User: The target is the molybdopterin synthase catalytic subunit from Gammaproteobacteria: MSNKTPTENIKISIQKSDFSIEKENNFLSNQAPETGAVVTFTGRVREFSEQPDVTGLFLEHYPGMTEKSLKRIIEQAQQRWDIQRISVIHRIGSLAVEDQIVFVGVSSAHREAAFEAARYIMDYLKTEAPFWKKEITRSGEHWVEAREKDQTARARWSAPD

The starting binder is a nanobody, numbered sequentially along its chain: QVQLVETGGGLVQAGGSLRLSCAASGNTFGIAAMGWYRQAPGKQRELVAAITSKGITDYADSVQGRFTISRDNAKNAVYLQMNSLTPEDTAVYFCNALQLIPRPDEGPKHYWGQGTQVTVSS

This is the structural model for those sequences.
């Protein structure tokens, strides 16, 4: 079987609806006898302990811009690591505490490639992807400014473990 | 409410240039991004170029290096300089703006212009 990664082995979705982790795991490994590793990450809306009245988030994107940026980083990951399949789903709209926000999944013959590619994609989503975030509280709503701290943290997180 | 007015479309020969302009009027507070989309007959509308209020830009692969988007925040206007045009660039071009807070207690809104035709002849 060719090791080329046709577009049907890559799933990118920006969506309001929830997603199934099981369905995405199946996409990554179904009928793939050469797959030795599947690495997945799921981001969730978390209650902030220092602001206990936070009840949710609202996420917005700019259609086309965000999708293209994701495609570019996935192509860069495919050039750097031997990857079989990739699934990236990012939600938008209103999300409550404990809701799933984002899924990143990578399959590969080798576990190290799967881990590194998944981390690479996740770090991009956290720092570069064009999303706007509104925090929702019992007392009101406010749009969160992009923070310089997130850019600095990306550099630190690139260090070897 | 935001109104968007596009100007600058028209007929041009292959290899030529056009400059599109889009001005936003009305309640323009909180416009976070503006951009240009296009729609050719029988195709879905696609992003051509976008620019955020902080100047971050992005382009469709097919126009990278040929088109340049710019923004005048004081005038709430966006511009698209289109060079080296080909017949594949023929489409209706639509201006879009994303406003995060259109009114108190309203969520974000996308606004669209009526579109301007760009036709590139061979």

Reply: All structures and outcomes here are computed, and none has been checked by experiment.

User: If G35→D were made in the binder's CDR1, would binding to the target suffer?

Reply: The starting nanobody has no reliably predicted position on the target, so G35 has no known partner. Yes, predicted binding would suffer. The mutant has no dependable pose either, leaving no contacts to explain the drop. The starting design remains the parent sequence.

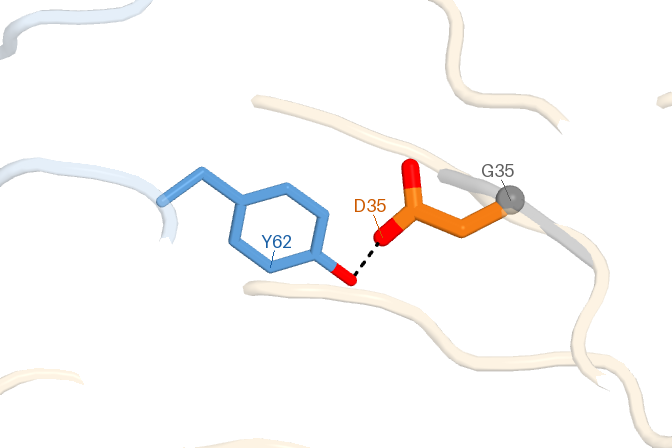
G35→D near the target's Y62, with the old side chain in gray, the new one in orange and target residues in blue. Here and below, any dashes link polar atoms that lie close in one sampled model; some don't hold up in repeat predictions, and the text doesn't count them.

User: Tell me whether I56→Y + Y59→L + A97→V + L100→R affects how the binder binds the target.

Reply: The first two lie in CDR2 and the others in CDR3, all without established contacts. It seems to: predicted binding weakens. The binder's placement stays uncertain, and no single edit can be blamed. None is kept.

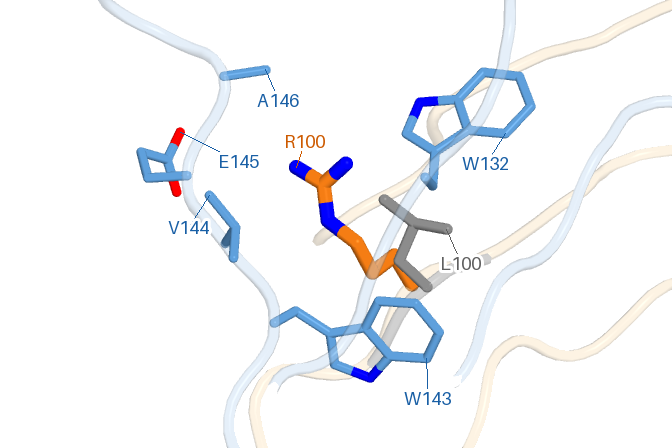
L100→R with the target's W132, W143 and E145.

User: Say whether N96→A hurts or helps binding.

Reply: N96, at the base of CDR3, has no identifiable partner in this parent sequence. The edit is predicted to hurt. Alanine removes an amide capable of hydrogen bonding, but without a trustworthy pose the loss can't be tied to a contact. N96 stays.

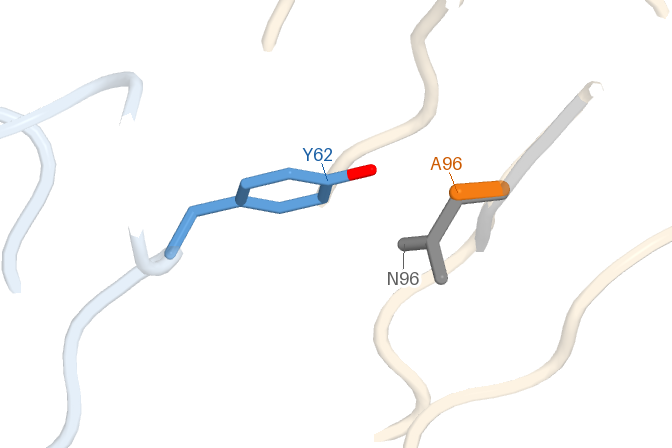
N96→A beside the target's Y62.

User: Would binding suffer with G35→K + D58→E + Y59→F + L98→V?

Reply: These span all three CDRs, and what the old residues touch is unknown. Yes, binding is expected to suffer. The mutant also fails to settle on the target. The set is dropped, though the result says little about any one edit.

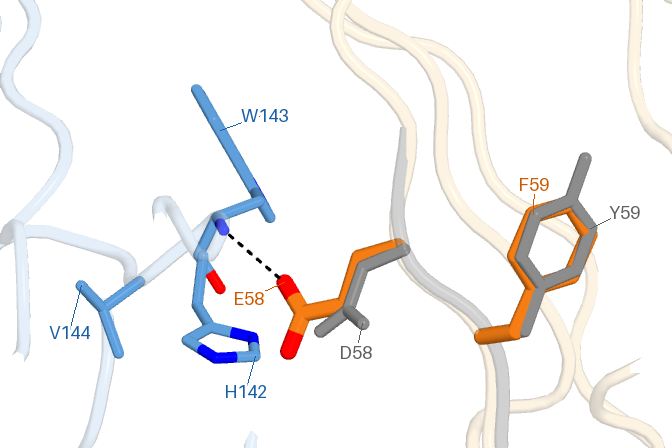
D58→E and Y59→F with the target's H142, W143 and V144.

User: Tell me whether A33→P + A50→N + D58→N + P108→A makes a difference.

Reply: A33 is in CDR1, A50 and D58 in CDR2, and P108 in CDR3, again with no assignable contacts. It seems to: modelled binding weakens. No convincing pose emerges to show why, and the parent sequence is unchanged.

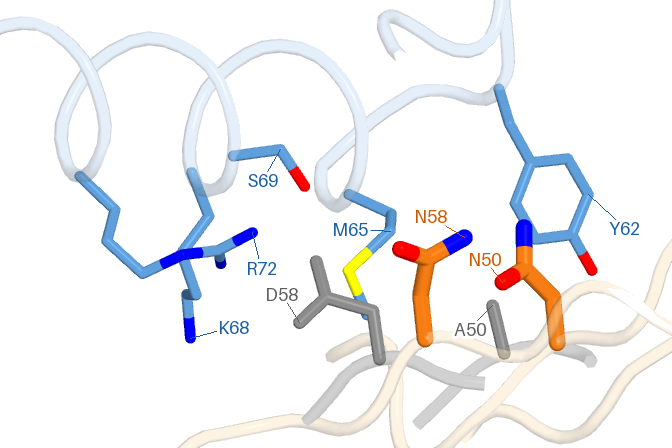
D58→N and A50→N with the target's Y62, M65, K68, S69 and R72.

User: Does P108→A alone hurt or help?

Reply: P108 has no known target partner. The edit helps predicted binding greatly. The nanobody now takes a well-defined pose, with A108 resting against the target's E60 and W143. Proline restricts the backbone and lacks an amide hydrogen, so replacing it may let CDR3 adopt a shape that fits the target. Evidently the other three edits in the previous mutant, taken together, mask this benefit. A108 joins the parent sequence.

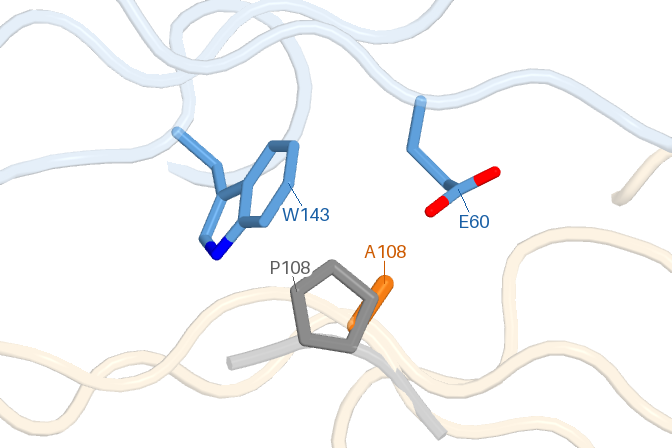
P108→A with the target's E60 and W143.

User: If G35→K were made now, would binding suffer?

Reply: In this parent sequence, the binder's G35 forms a backbone hydrogen bond with the target's Y62. Yes, predicted binding would suffer badly. The defined pose disappears. Lysine could offer the same backbone atoms, so the likely trouble is its long, charged side chain in a spot with little room. That would also fit the earlier result with aspartate. G35 stays.

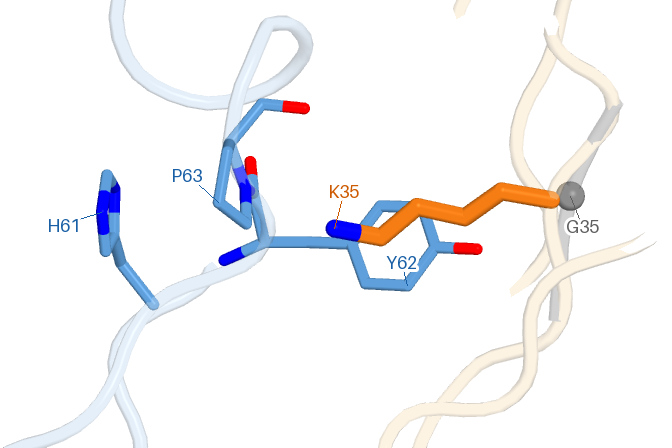
G35→K with the target's H61, Y62 and P63.

User: Tell me whether A32→P affects binding.

Reply: A32, in CDR1, lies against the target's W132. It seems to: predicted binding improves. P32 touches the same tryptophan, so no new partner explains the gain. Proline rings stack well on aromatic side chains, and this one may also hold CDR1 in a suitable shape. P32 is carried forward.

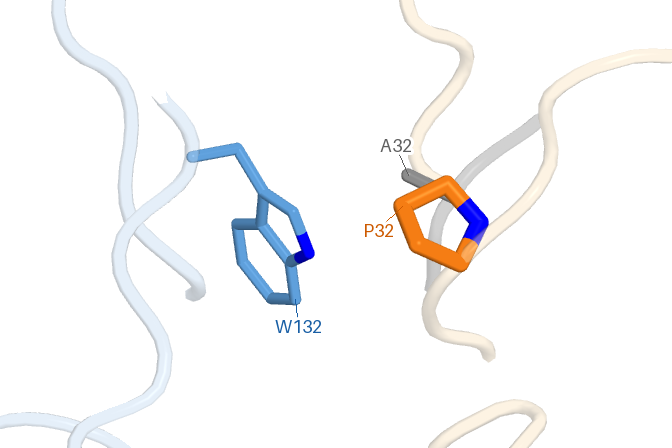
A32→P against the target's W132.

User: Say whether R103→H hurts or helps.

Reply: R103, in CDR3, makes a backbone hydrogen bond with the target's K134. The edit hurts, according to the prediction. H103 keeps that bond. Nearby, the binder's P104 comes to rest on the target's E141, while the binder's D105 loses both its backbone hydrogen bond to E141 and its unfavorable closeness to that like charge. These mixed changes give no clear cause. R103 stays.

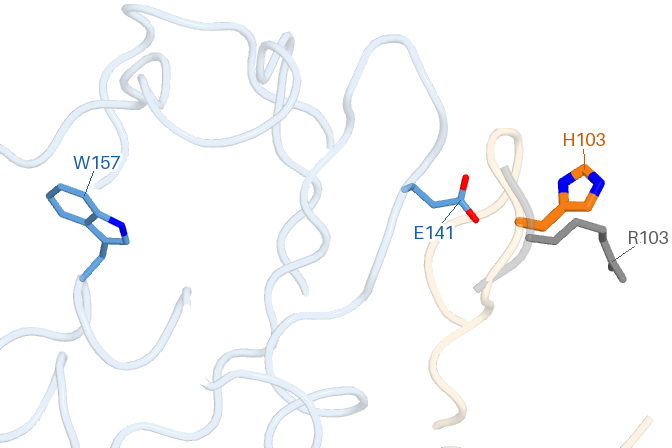
R103→H with the target's E141 and W157.

User: If G35→P + R103→I + E106→L + A108→G were made, would binding suffer?

Reply: G35 has its backbone hydrogen bond to the target's Y62, R103 and E106 each have one to the target's K134, and A108 touches the target's E60. Yes, the computed loss is large. The binder no longer has a credible pose. Proline might crowd position 35 and glycine might loosen CDR3, but these effects can't be separated from the other edits. All four are discarded.

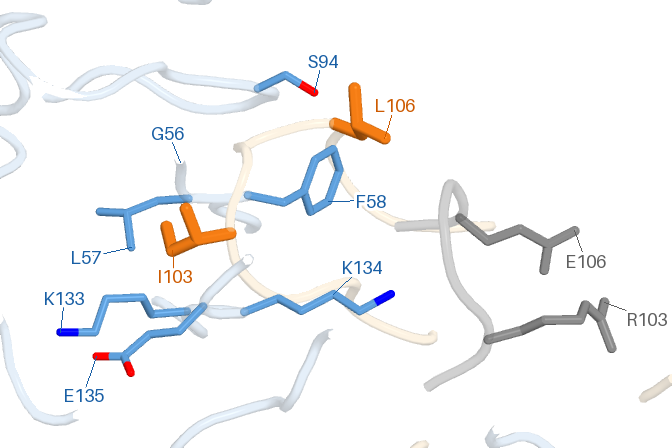
R103→I and E106→L with the target's F58, K133, K134 and E135.

User: Tell me whether D58→E by itself affects binding.

Reply: The binder's D58 sits against the target's M65 and K68 and forms a salt bridge with R72. It seems to: modelled binding improves. E58 retains all of that and also touches and hydrogen bonds to the target's S69. The extra methylene probably gives the carboxylate better reach along this helix while preserving the charge that suits R72. An edit that appeared in an unsuccessful group thus helps alone on this later parent sequence, and E58 is kept.

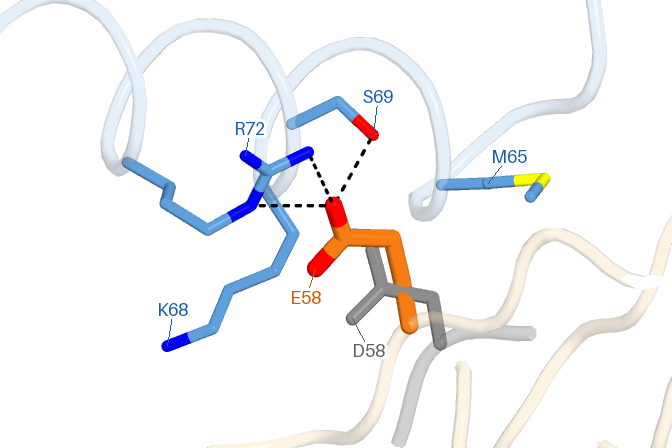
D58→E with the target's M65, K68, S69 and R72.

User: Does E58→Y hurt or help?

Reply: E58 contacts the target's M65, K68 and S69, with the hydrogen bond to S69 and the salt bridge to R72. The edit is predicted to hurt. Y58 still leans on M65 and S69 but gives up the K68 contact and both polar bonds. A neutral ring apparently can't replace an acid facing this positively charged patch. E58 stays.

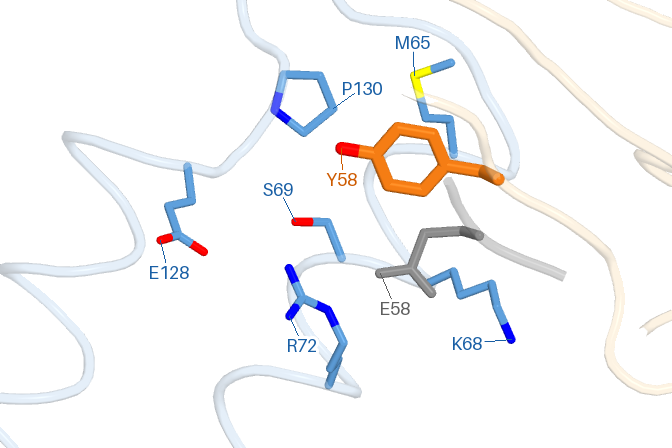
E58→Y with the target's M65, K68, S69 and R72.

User: If R103→S were made, would binding suffer?

Reply: R103 still meets the target's K134 through a backbone hydrogen bond. No, predicted binding would hold about steady. S103 preserves the bond, and the binder's P104 and D105 shift their contacts with the target's E141 just as they do with histidine. Since the two mutants fare differently, those shifts don't account for histidine's penalty. Arginine's length and charge seem dispensable here, but with no gain the parent sequence keeps R103.

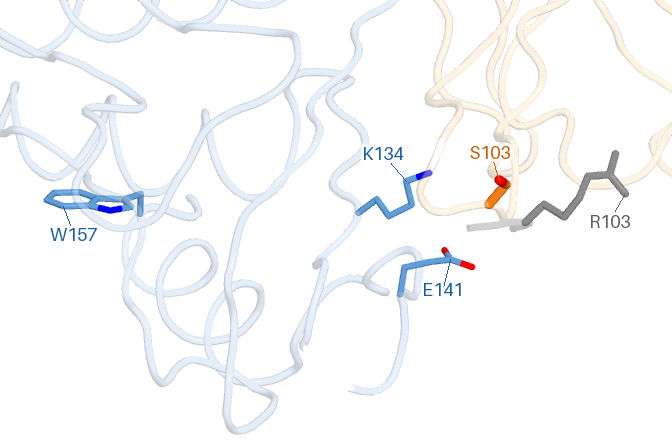
R103→S with the target's K134, E141 and W157.

User: Tell me whether G35→K affects binding now that the parent sequence has P32 and E58.

Reply: G35 retains its backbone hydrogen bond to the target's Y62. It seems to: predicted binding weakens sharply. Once again the mutant can't be placed with confidence. The gains elsewhere don't compensate, which supports the idea that space here is tight. Glycine remains.

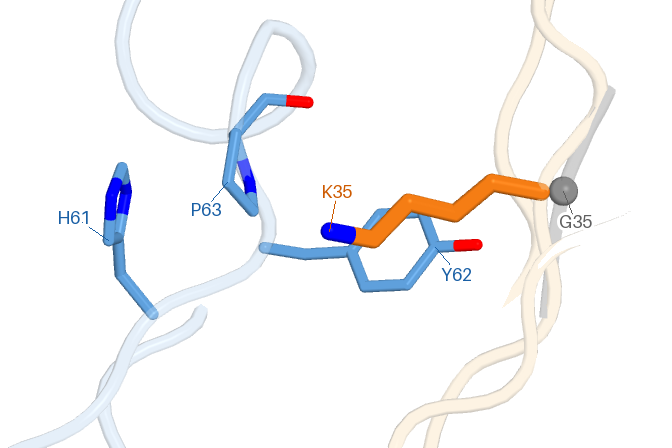
G35→K beside the target's H61, Y62 and P63.

User: Say whether G30→L + T57→A + L98→F + D105→G hurts or helps.

Reply: G30 in CDR1 has no consistent target contact, and T57 in CDR2 only grazes the target's M65. In CDR3, L98 touches the target's E60, Y62 and W132, while D105 makes a backbone hydrogen bond to the target's E141, bringing two negative charges close.

The set helps predicted binding. L30 now lies against the target's W143, E145 and A146, and A57 makes no lasting contact. F98 keeps Y62 and W132 and trades E60 for H61. G105 retains the backbone bond without the charge conflict. The binder's P32 and L100 also gain contact with the target's E145, and its I56 with the target's E128. Some hydrogen bonds go: the backbone bonds linking the binder's G35 and N96 with the target's Y62, and the one from the binder's Y37 to the target's P63 backbone.

Broader packing and less repulsion plausibly outweigh those losses, though no edit can be credited alone. All four are kept.

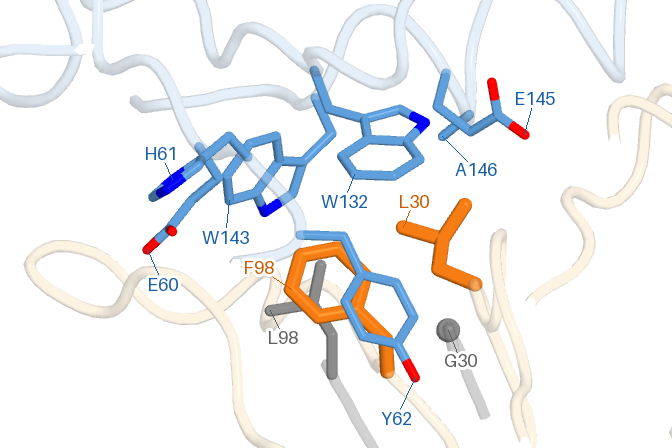
L98→F and G30→L with the target's H61, Y62, W132, W143, E145 and A146.

User: Which design comes out best, and what does this target want from a binder?

Reply: That last mutant is best, with a confidently modelled interface and far better predicted binding than the start. It carries G30→L + A32→P + T57→A + D58→E + L98→F + D105→G + P108→A.

Its sequence is: QVQLVETGGGLVQAGGSLRLSCAASGNTFLIPAMGWYRQAPGKQRELVAAITSKGIAEYADSVQGRFTISRDNAKNAVYLQMNSLTPEDTAVYFCNAFQLIPRPGEGAKHYWGQGTQVTVSS

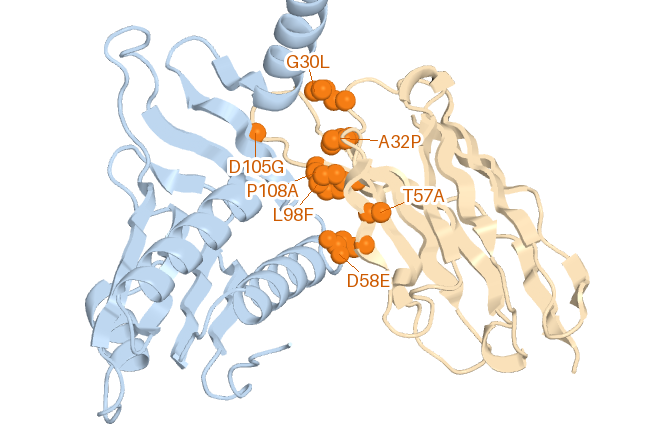
The whole final complex, with the target in pale blue, the binder in pale orange and side chains that differ from the start as orange spheres.

The predictions favor nonpolar and aromatic cover for the target's Y62, W132 and W143. The binder's A33, Y37, A50, F98 and H110 surround Y62, and its N96 still hydrogen bonds to it. Its P32, A33, F98 and L100 meet W132, and its L30 and L100 meet W143. Among these, proline at 32 has support as a lone edit, while L30 and F98 are supported only as part of a group.

On the target's helix bearing M65, K68, S69 and R72, the predictions favor acids backed by packing. Glutamate at binder position 58 pairs with R72 and reaches S69, doing better than aspartate or tyrosine. The binder's D61 pairs with K68, and its L47, A50 and T52 cover M65.

CDR3 holds on largely through backbone hydrogen bonds: the binder's I101 to the target's W143, R103 and E106 to K134, G105 to E141, and A108 to E60. Loop shape therefore seems to matter most, and alanine in place of proline at 108 gives the largest predicted gain. Position 103 accepts arginine or serine, and an uncharged residue at 105 may suit the target's acidic E141.

The predictions argue against proline at 108, histidine at 103, giving up the acid at 58 for tyrosine, and trimming N96 to alanine, though that result comes from a binder with no settled pose. They also favor leaving glycine at 35, since every mutant that replaces it fares worse.